# A nanobody against a bacterial nucleotidyl transferase domain

The surface this nanobody covers on its target, a bacterial polymerase nucleotidyl transferase domain-containing protein, includes a largely hydrophobic helix face, a neighbouring strand and loops bearing acidic side chains. Every structure and outcome here is a computer prediction, untested in the laboratory.

The target: MNIDDIINFIKNNKKILKEQYGVVKIGIFGSFVKNNIKDDSDIDIVIEMDKESKTLHNFLELKRYLEKNLQREVDLGIESNLKQAVKKEIKSEIIYAY

The starting nanobody: QVQLQESGGGLVQPGGSLRLSCAASGSDFSRYYMGWYRQPPGKQREWVATIFEYGNTFYADSVKGRFAISRDNAKNTVYLQMNDLKPEDTAVYYCNAYSGKGESWGQGTQVTVSS

In silico complex, binder last:
Amino acid sequence: MNIDDIINFIKNNKKILKEQYGVVKIGIFGSFVKNNIKDDSDIDIVIEMDKESKTLHNFLELKRYLEKNLQREVDLGIESNLKQAVKKEIKSEIIYAY
Amino acid sequence: QVQLQESGGGLVQPGGSLRLSCAASGSDFSRYYMGWYRQPPGKQREWVATIFEYGNTFYADSVKGRFAISRDNAKNTVYLQMNDLKPEDTAVYYCNAYSGKGESWGQGTQVTVSS
């Protein structure tokens, strides 16, 4: 699995991501963007969600949905709710799947 | 497997504050999402707060605005700052770590809020 596979999955499932989970923006960063993929590398995903969708239950359901479909652990973050230092660190490497 | 040890519990008066710590060892701490749960006397264990790998946080309604969860990946530690404590917050507080590979719990630390 490479970054193109992840991008294609996201593009093919944007309706579900929006309608069931309130996802309005989604991007990939970390090892899959840097092409430094190990057998046990997590997929690093950053999203933006509708305010009404920002609950623990919905966040965990989305994390599980992504992990099931991508067959890998997913480290998930909501960009707007990250600390400034974290947001700054990842902003330059995010590839958004529009 | 990650191993967890809580500390910082004690007896405090209503309106007081405590800071709980949970030290993790044994595994890559940064790959876990972490939580605090509590078990009041005679009740079931209940969720308090969760912090995810990149620092996103969620809180039970009963503690929103009073409690703050944080993590320090360099020290492999998660914290729960508890302010404006009430008698209802009396419980054994447990630290929890979760990943796709499983779940780990600490042994718990007692918090008692009483005048």
């Amino acid at each position: 699995m490479n970054i193109d596979d992840i991008i294609n999955f996201i593009k093919n499932n944007k309706k579900i991501l929006k309608e069931q989970y309130g996802v309005v923006k989604i991007g990939i960063f970390g090892s899959f963007v840097k092409n430094n993929i190990k057998d046990d590398s997590d997929i690093d995903i950053v999203i933006e969600m509708d305010k009404e969708s920002k609950t623990l239950h919905n966040f965990l359901e989305l994390k599980r949905y992504l992990e099931k479909n991508l067959q890998r652990e997913v480290d998930l973050g909501i960009e707007s709710n990250l600390k400034q230092a974290v947001k700054k660190e990842i902003k330059s490497e995010i590839i958004y799947a529009y | 497997q990650v191993q967890l040890q809580e500390s910082g519990g004690g007896l405090v008066q209503p309106g007081g504050s405590l800071r709980l710590s949970c030290a993790a060892s044994g595994s890559d701490f940064s790959r876990y999402y972490m939580g605090w749960y509590r078990q009041p006397p005679g009740k079931q264990r209940e969720w308090v707060a969760t912090i995810f790998e990149y620092g996103n946080t969620f809180y039970a309604d009963s503690v929103k605005g009073r409690f703050a969860i944080s993590r320090d990946n360099a020290k492999n530690t998660v914290y729960l700052q508890m302010n404006d404590l009430k008698p209802e917050d009396t419980a054994v507080y447990y630290c929890n770590a979760y990943s796709g590979k499983g779940e780990s719990w600490g042994q718990g630390t007692q918090v008692t809020v009483s005048s």

Residues are numbered sequentially along each chain, without an antibody numbering scheme. Each variant is compared with the reference, the best design up to that point.

## 1. Ser99Asn

What happens if the binder's Ser99, a CDR3 residue that only grazes the target's Glu73, becomes asparagine? The variant comes out far behind in the prediction and is dropped. No reliable binding arrangement emerges, and so faint an original contact does not explain why.

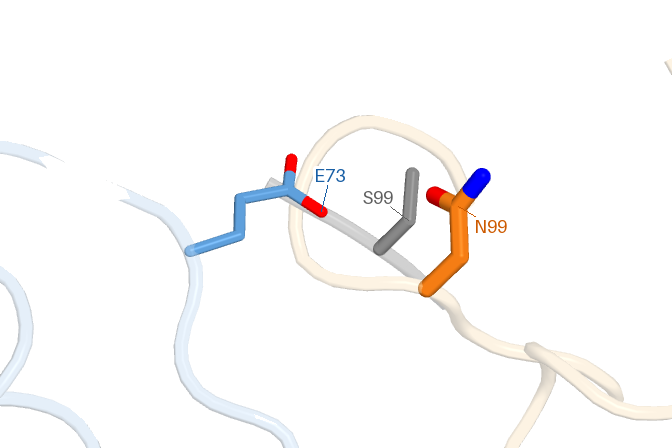
Ser99Asn near Glu73, with the old side chain gray, the new one orange and target residues blue. In every panel, a dashed line is a polar contact in that particular model; the description keeps to bonds found in a majority of the models.

## 2. Phe58Ala

The binder's Phe58, in CDR2, lies against the target's Thr55, Leu56 and Phe59. Can alanine stand in for it? The mutation is predicted to be highly damaging, leaving the complex without a dependable pose. A methyl group probably cannot cover the hydrophobic surface that the ring buries.

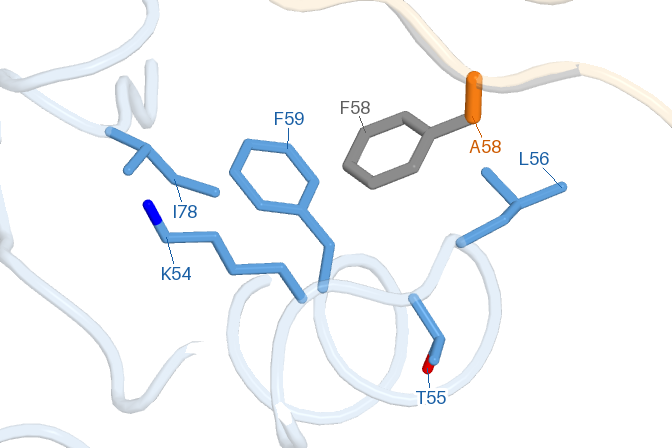
Phe58Ala overlaid on the reference pose, with the target's Thr55, Leu56 and Phe59.

## 3. Gly100Arg

The backbone of Gly100, in CDR3, hydrogen-bonds to the target's Glu73. What does arginine do here? It is predicted to be tolerated, with no real gain, so glycine stays. Arg100 rests against Glu73 without forming a salt bridge, and the backbone bond disappears, so one contact may simply offset the other.

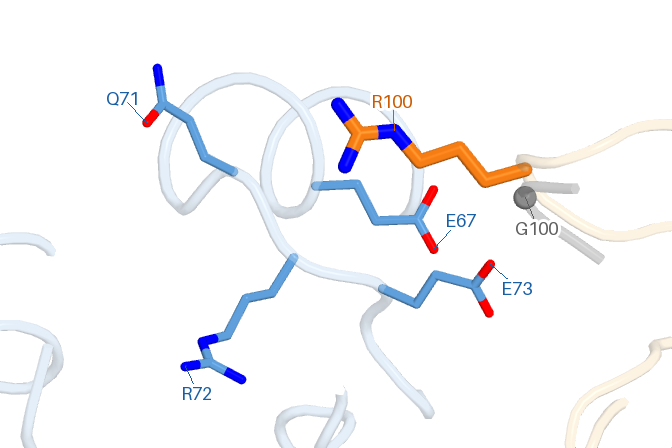
Gly100Arg beside the target's Arg72 and Glu73.

## 4. Phe52Val

How does valine fare in place of CDR2's Phe52, which sits on Leu56, Phe59 and Leu60 of the target helix? This variant is predicted to bind more weakly and is set aside. Valine reaches only Phe59, and the binder's Glu53 loses its salt bridge to the target's Lys63. The binder's Arg31 gains a salt bridge to Glu73, and its Tyr54 meets Leu76 and Gly77, but these apparently cannot repay the lost coverage of the helix.

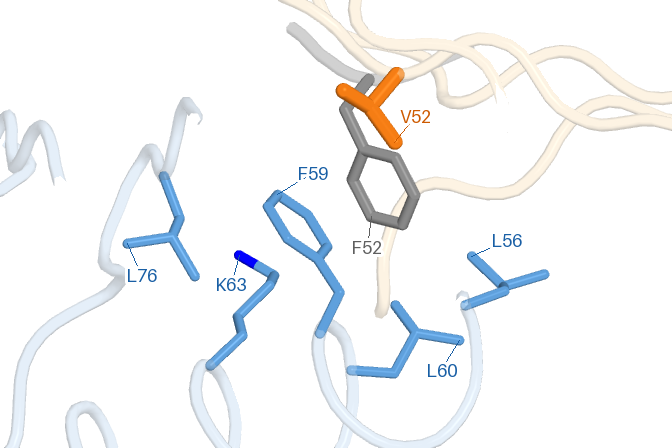
Phe52Val facing the target's Leu56, Phe59, Leu60 and Lys63.

## 5. Asn56Asp

The binder's Asn56, in CDR2, touches the target's Gly77 and Ile78 and hydrogen-bonds to the Ile78 backbone. What follows from turning its amide into a carboxylate? The variant comes out ahead in the prediction and becomes the reference. Asp56 keeps the backbone bond, adds a hydrogen bond to the target's Asn81, and lies against Phe59 and Ile78, while the binder's Tyr54 settles against Asp44. The second hydrogen bond plausibly anchors the loop more firmly.

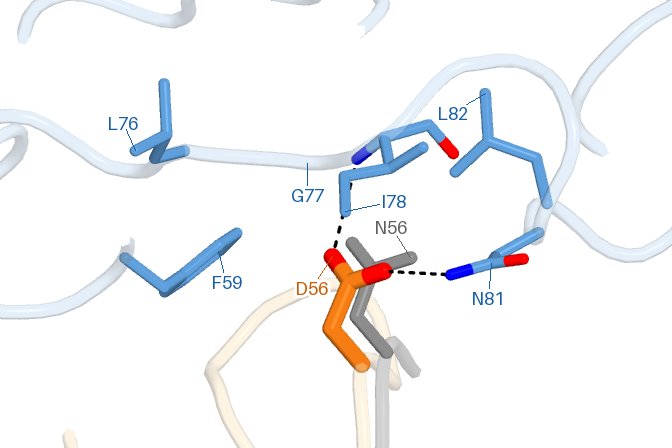
Asn56Asp among the target's Phe59, Gly77, Ile78 and Asn81.

## 6. Arg31Tyr

In CDR1, Arg31 forms salt bridges with the target's Asp40 and Asp42, leans on Asp42 and hydrogen-bonds to the Asp40 backbone. Will tyrosine serve? It is expected to hurt severely, and no credible complex is found. A neutral ring cannot form salt bridges, which this acidic loop probably needs.

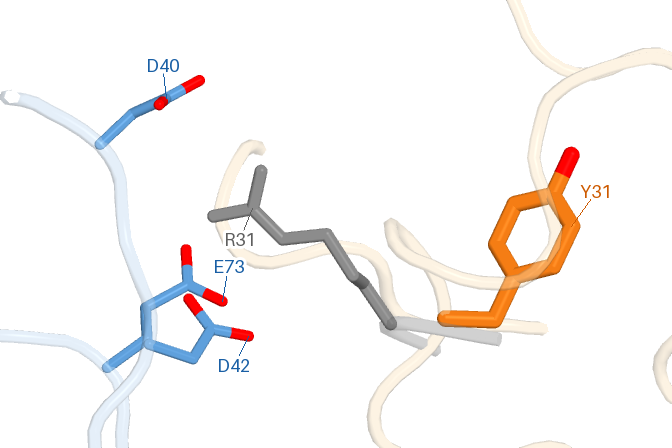
Arg31Tyr overlaid on the reference pose, near the target's Asp40, Asp42 and Glu73.

## 7. Phe52Ile

The binder's Phe52 now contacts the target's Lys63 as well as Leu56, Phe59 and Leu60. How does isoleucine compare? It is far inferior by the score, and the binder's placement becomes uncertain. Hydrophobicity alone seems insufficient: a branched chain probably fits this helix face less well than a flat ring.

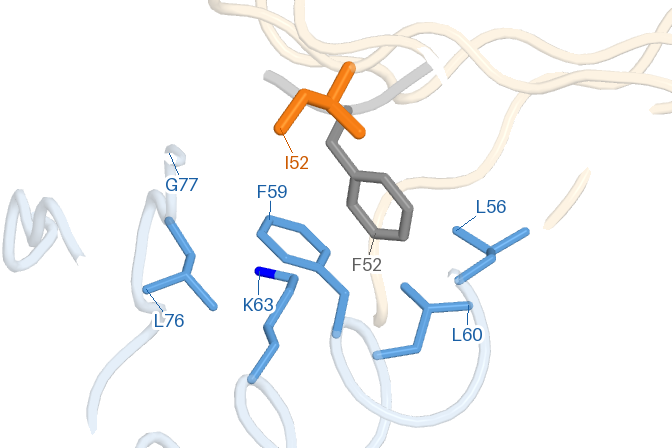
Phe52Ile with the target's Leu56, Phe59, Leu60 and Lys63.

## 8. Asp56Ser

The binder's Asp56 touches Phe59 and Ile78 and hydrogen-bonds to Asn81 and the Ile78 backbone. Can a serine hydroxyl do that job? The variant is predicted to bind much more weakly, so aspartate stays. Ser56 retains the backbone bond and the Phe59 contact but loses the Asn81 bond and the packing against Ile78; the binder's Phe52 also parts from Lys63. Serine is probably too short to bridge both partners.

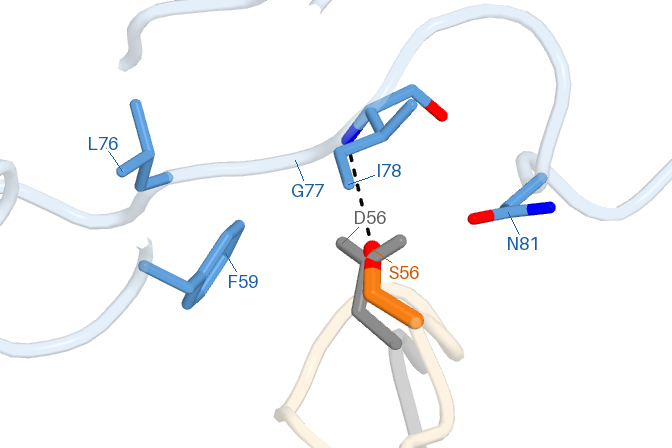
Asp56Ser near the target's Phe59, Ile78 and Asn81.

## 9. Tyr54Asp

Tyr54, in CDR2, lies against the target's Phe29, Asp44 and Asp75 and hydrogen-bonds to Asp44. What would aspartate make of these neighbours? The mutation is predicted to be very damaging, with no settled pose. It likely brings a negative charge too near the target's aspartates while removing nonpolar contact with Phe29.

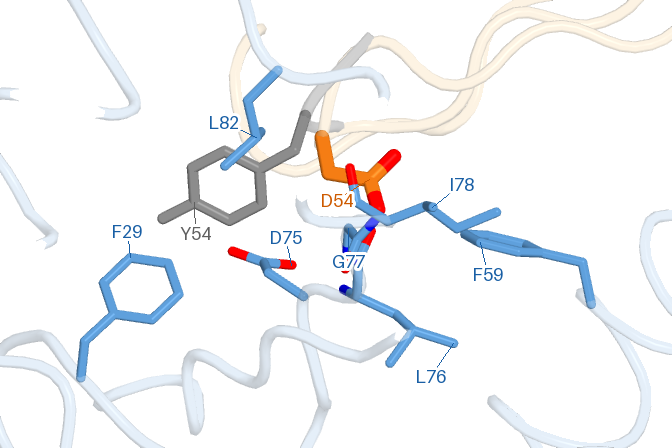
Tyr54Asp overlaid on the reference pose, with the target's Phe29, Asp75 and Leu76.

## 10. Asp56His

Can histidine take over from the binder's Asp56, with its hydrogen bonds to Asn81 and the Ile78 backbone? The variant falls far behind in the prediction. His56 touches Phe59, Ile78 and Asn81 but makes neither bond, and the binder's Tyr54 loses its packing against Asp44. Filling the space appears to be no substitute for well-placed hydrogen bonds.

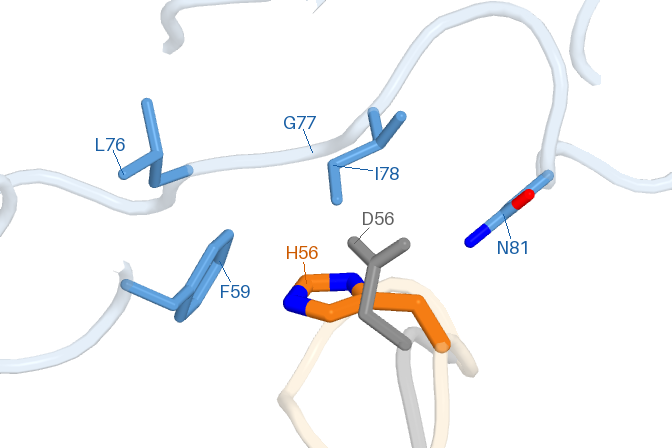
Asp56His beside the target's Phe59, Ile78 and Asn81.

## 11. Tyr54Leu

The binder's Tyr54 still contacts Phe29, Asp44 and Asp75, with a hydrogen bond to Asp44. What happens with leucine there? The variant is predicted to bind more tightly and becomes the reference. Leu54 gives up Asp44, keeps Phe29 and Asp75, and adds Leu76 and Gly77, while the binder's Asp56 also meets Gly77. A compact nonpolar side chain seems to nestle closer to the strand, outweighing the lost hydrogen bond.

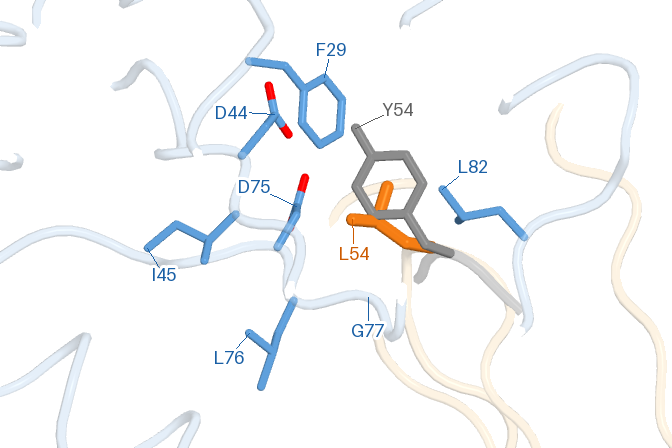
Tyr54Leu among the target's Phe29, Asp75, Leu76 and Gly77.

## 12. Lys101Ser

Lys101, in CDR3, has no lasting contact with the target. Does replacing it with serine matter? The variant is inferior by the score, so lysine stays. Ser101 merely brushes the target's Glu73, and the contacts do not explain the decline. Losing a positive charge near an acidic surface is one possibility.

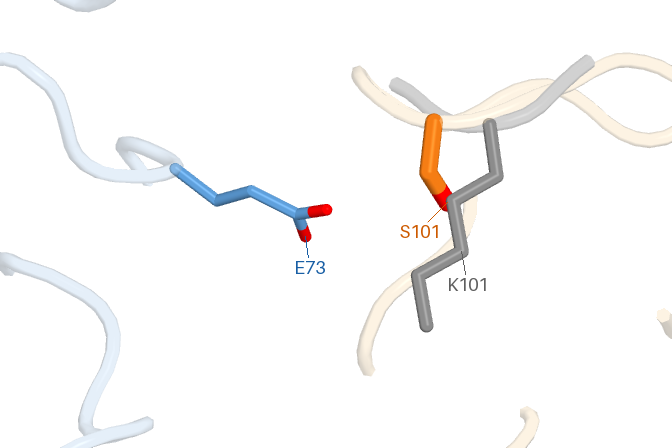
Lys101Ser with the target's Glu73.

## 13. Arg31Met

In this reference, the binder's Arg31 hydrogen-bonds to the Asp40 backbone and forms a salt bridge with Asp42. Is methionine, also long and flexible, a match for it? The mutation is expected to hurt badly, and no trustworthy pose results. Together with the tyrosine variant, this suggests that the charged, hydrogen-bonding tip of arginine is what counts.

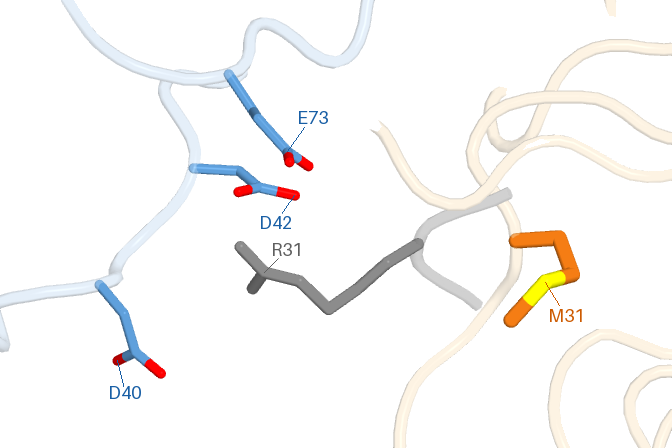
Arg31Met overlaid on the reference pose, near the target's Asp40 and Asp42.

## 14. Thr57Ile

Thr57 lies between two contacting CDR2 residues but has no steady hold on the target itself. What does isoleucine change? The variant comes out about level in the prediction, and threonine is kept. Ile57 finds no stable partner either, so its extra hydrophobic surface presumably goes unused.

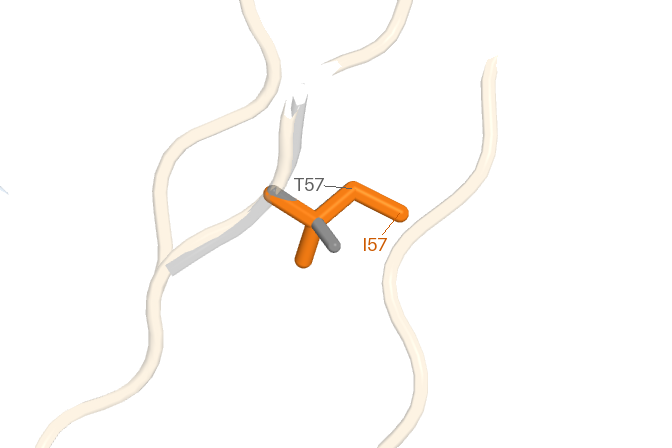
Thr57Ile, with no target residue close enough to be drawn.

## 15. Ser99Arg

The binder's Ser99 makes no persistent target contact in the current reference. How does arginine do in its place? The mutation is predicted to be advantageous and is carried forward. Arg99 lies against the target's Glu73 and forms a salt bridge with it. Its length and charge probably supply what serine and asparagine cannot, and unlike arginine at position 100, it leaves the backbone bond of Gly100 intact.

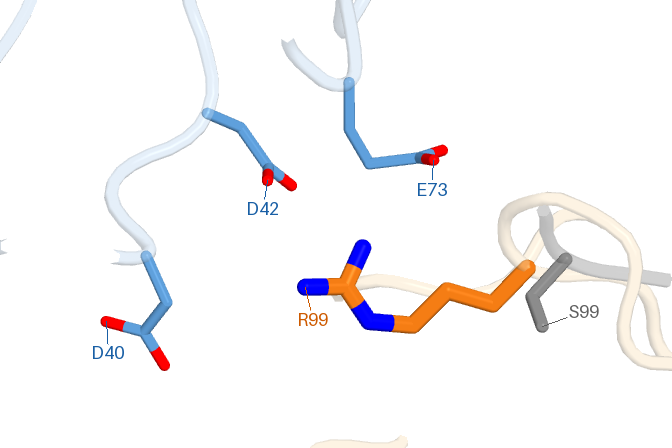
Ser99Arg with the target's Asp40, Asp42 and Glu73.

## 16. Asp56Tyr

The binder's Asp56 remains against Phe59 and Ile78, bonded to Asn81 and the Ile78 backbone. Would tyrosine suit this partly hydrophobic spot? The variant comes out behind in the prediction and is not kept. Like histidine, Tyr56 touches Phe59, Ile78 and Asn81 without either hydrogen bond, again suggesting that ring contacts cannot replace them.

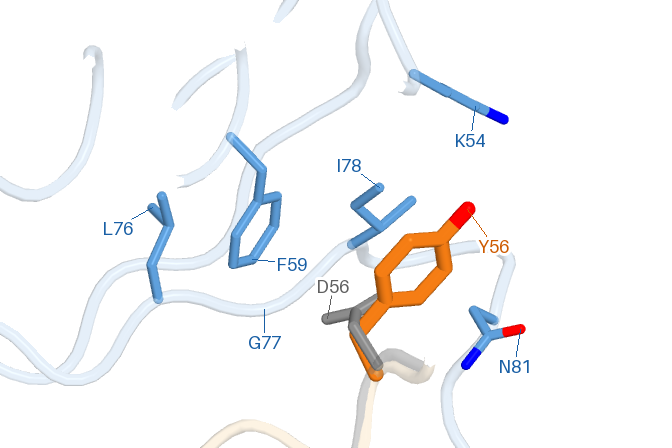
Asp56Tyr near the target's Phe59, Ile78 and Asn81.

## 17. Phe52Trp

What if the binder's Phe52, resting on Leu56, Phe59, Leu60 and Lys63, becomes tryptophan? The mutation is predicted to be severely damaging, and the binder has no well-defined position on the target. The double ring may be too bulky. Since valine and isoleucine also fall short, the site seems to select for both size and shape.

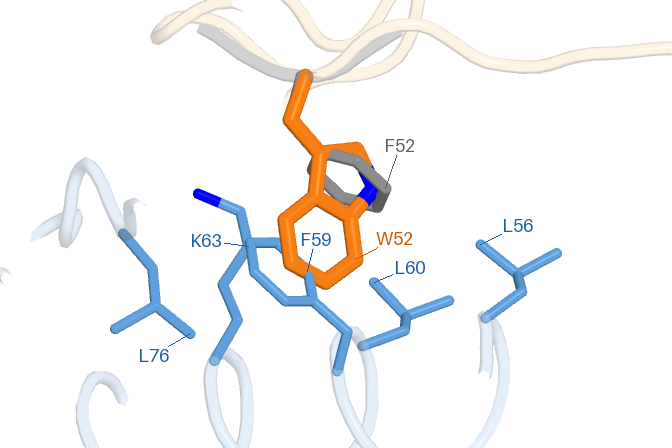
Phe52Trp overlaid on the reference pose, with the target's Leu56, Phe59, Leu60 and Lys63.

## The resulting design and what the target wants

The best design is variant 15, which combines Asn56Asp, Tyr54Leu and Ser99Arg. It comes out far ahead of the starting nanobody in the prediction, with a confidently modelled interface.

Its sequence: QVQLQESGGGLVQPGGSLRLSCAASGSDFSRYYMGWYRQPPGKQREWVATIFELGDTFYADSVKGRFAISRDNAKNTVYLQMNDLKPEDTAVYYCNAYRGKGESWGQGTQVTVSS

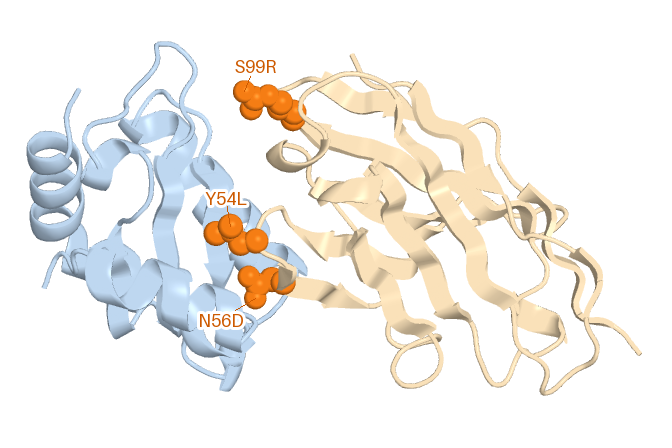
The whole final complex, with the target pale blue, the binder pale orange and the side chains that differ from the start as orange spheres.

On the target's hydrophobic helix face, the predictions favor phenylalanine at binder positions 52 and 58. The binder's Tyr33, Trp47 and Thr50 also cover this helix, and its Glu53 pairs with the target's Lys63, though none of these four is varied here.

Along the strand, they favor a compact nonpolar leucine at binder position 54 and an aspartate at 56 that hydrogen-bonds to both Asn81 and the Ile78 backbone. At the acidic loops, they favor positive charge within reach of a partner: the binder's Arg31 for Asp40 and Asp42, and its Arg99 for Glu73. Lys101 is also worth keeping, while the mutations at 57 and 100 bring no predicted gain.

The predictions argue against branched or oversized replacements for Phe52, stripping the ring from 58, a negative charge at 54, neutral residues at 31, asparagine at 99, and anything at 56 that gives up either hydrogen bond.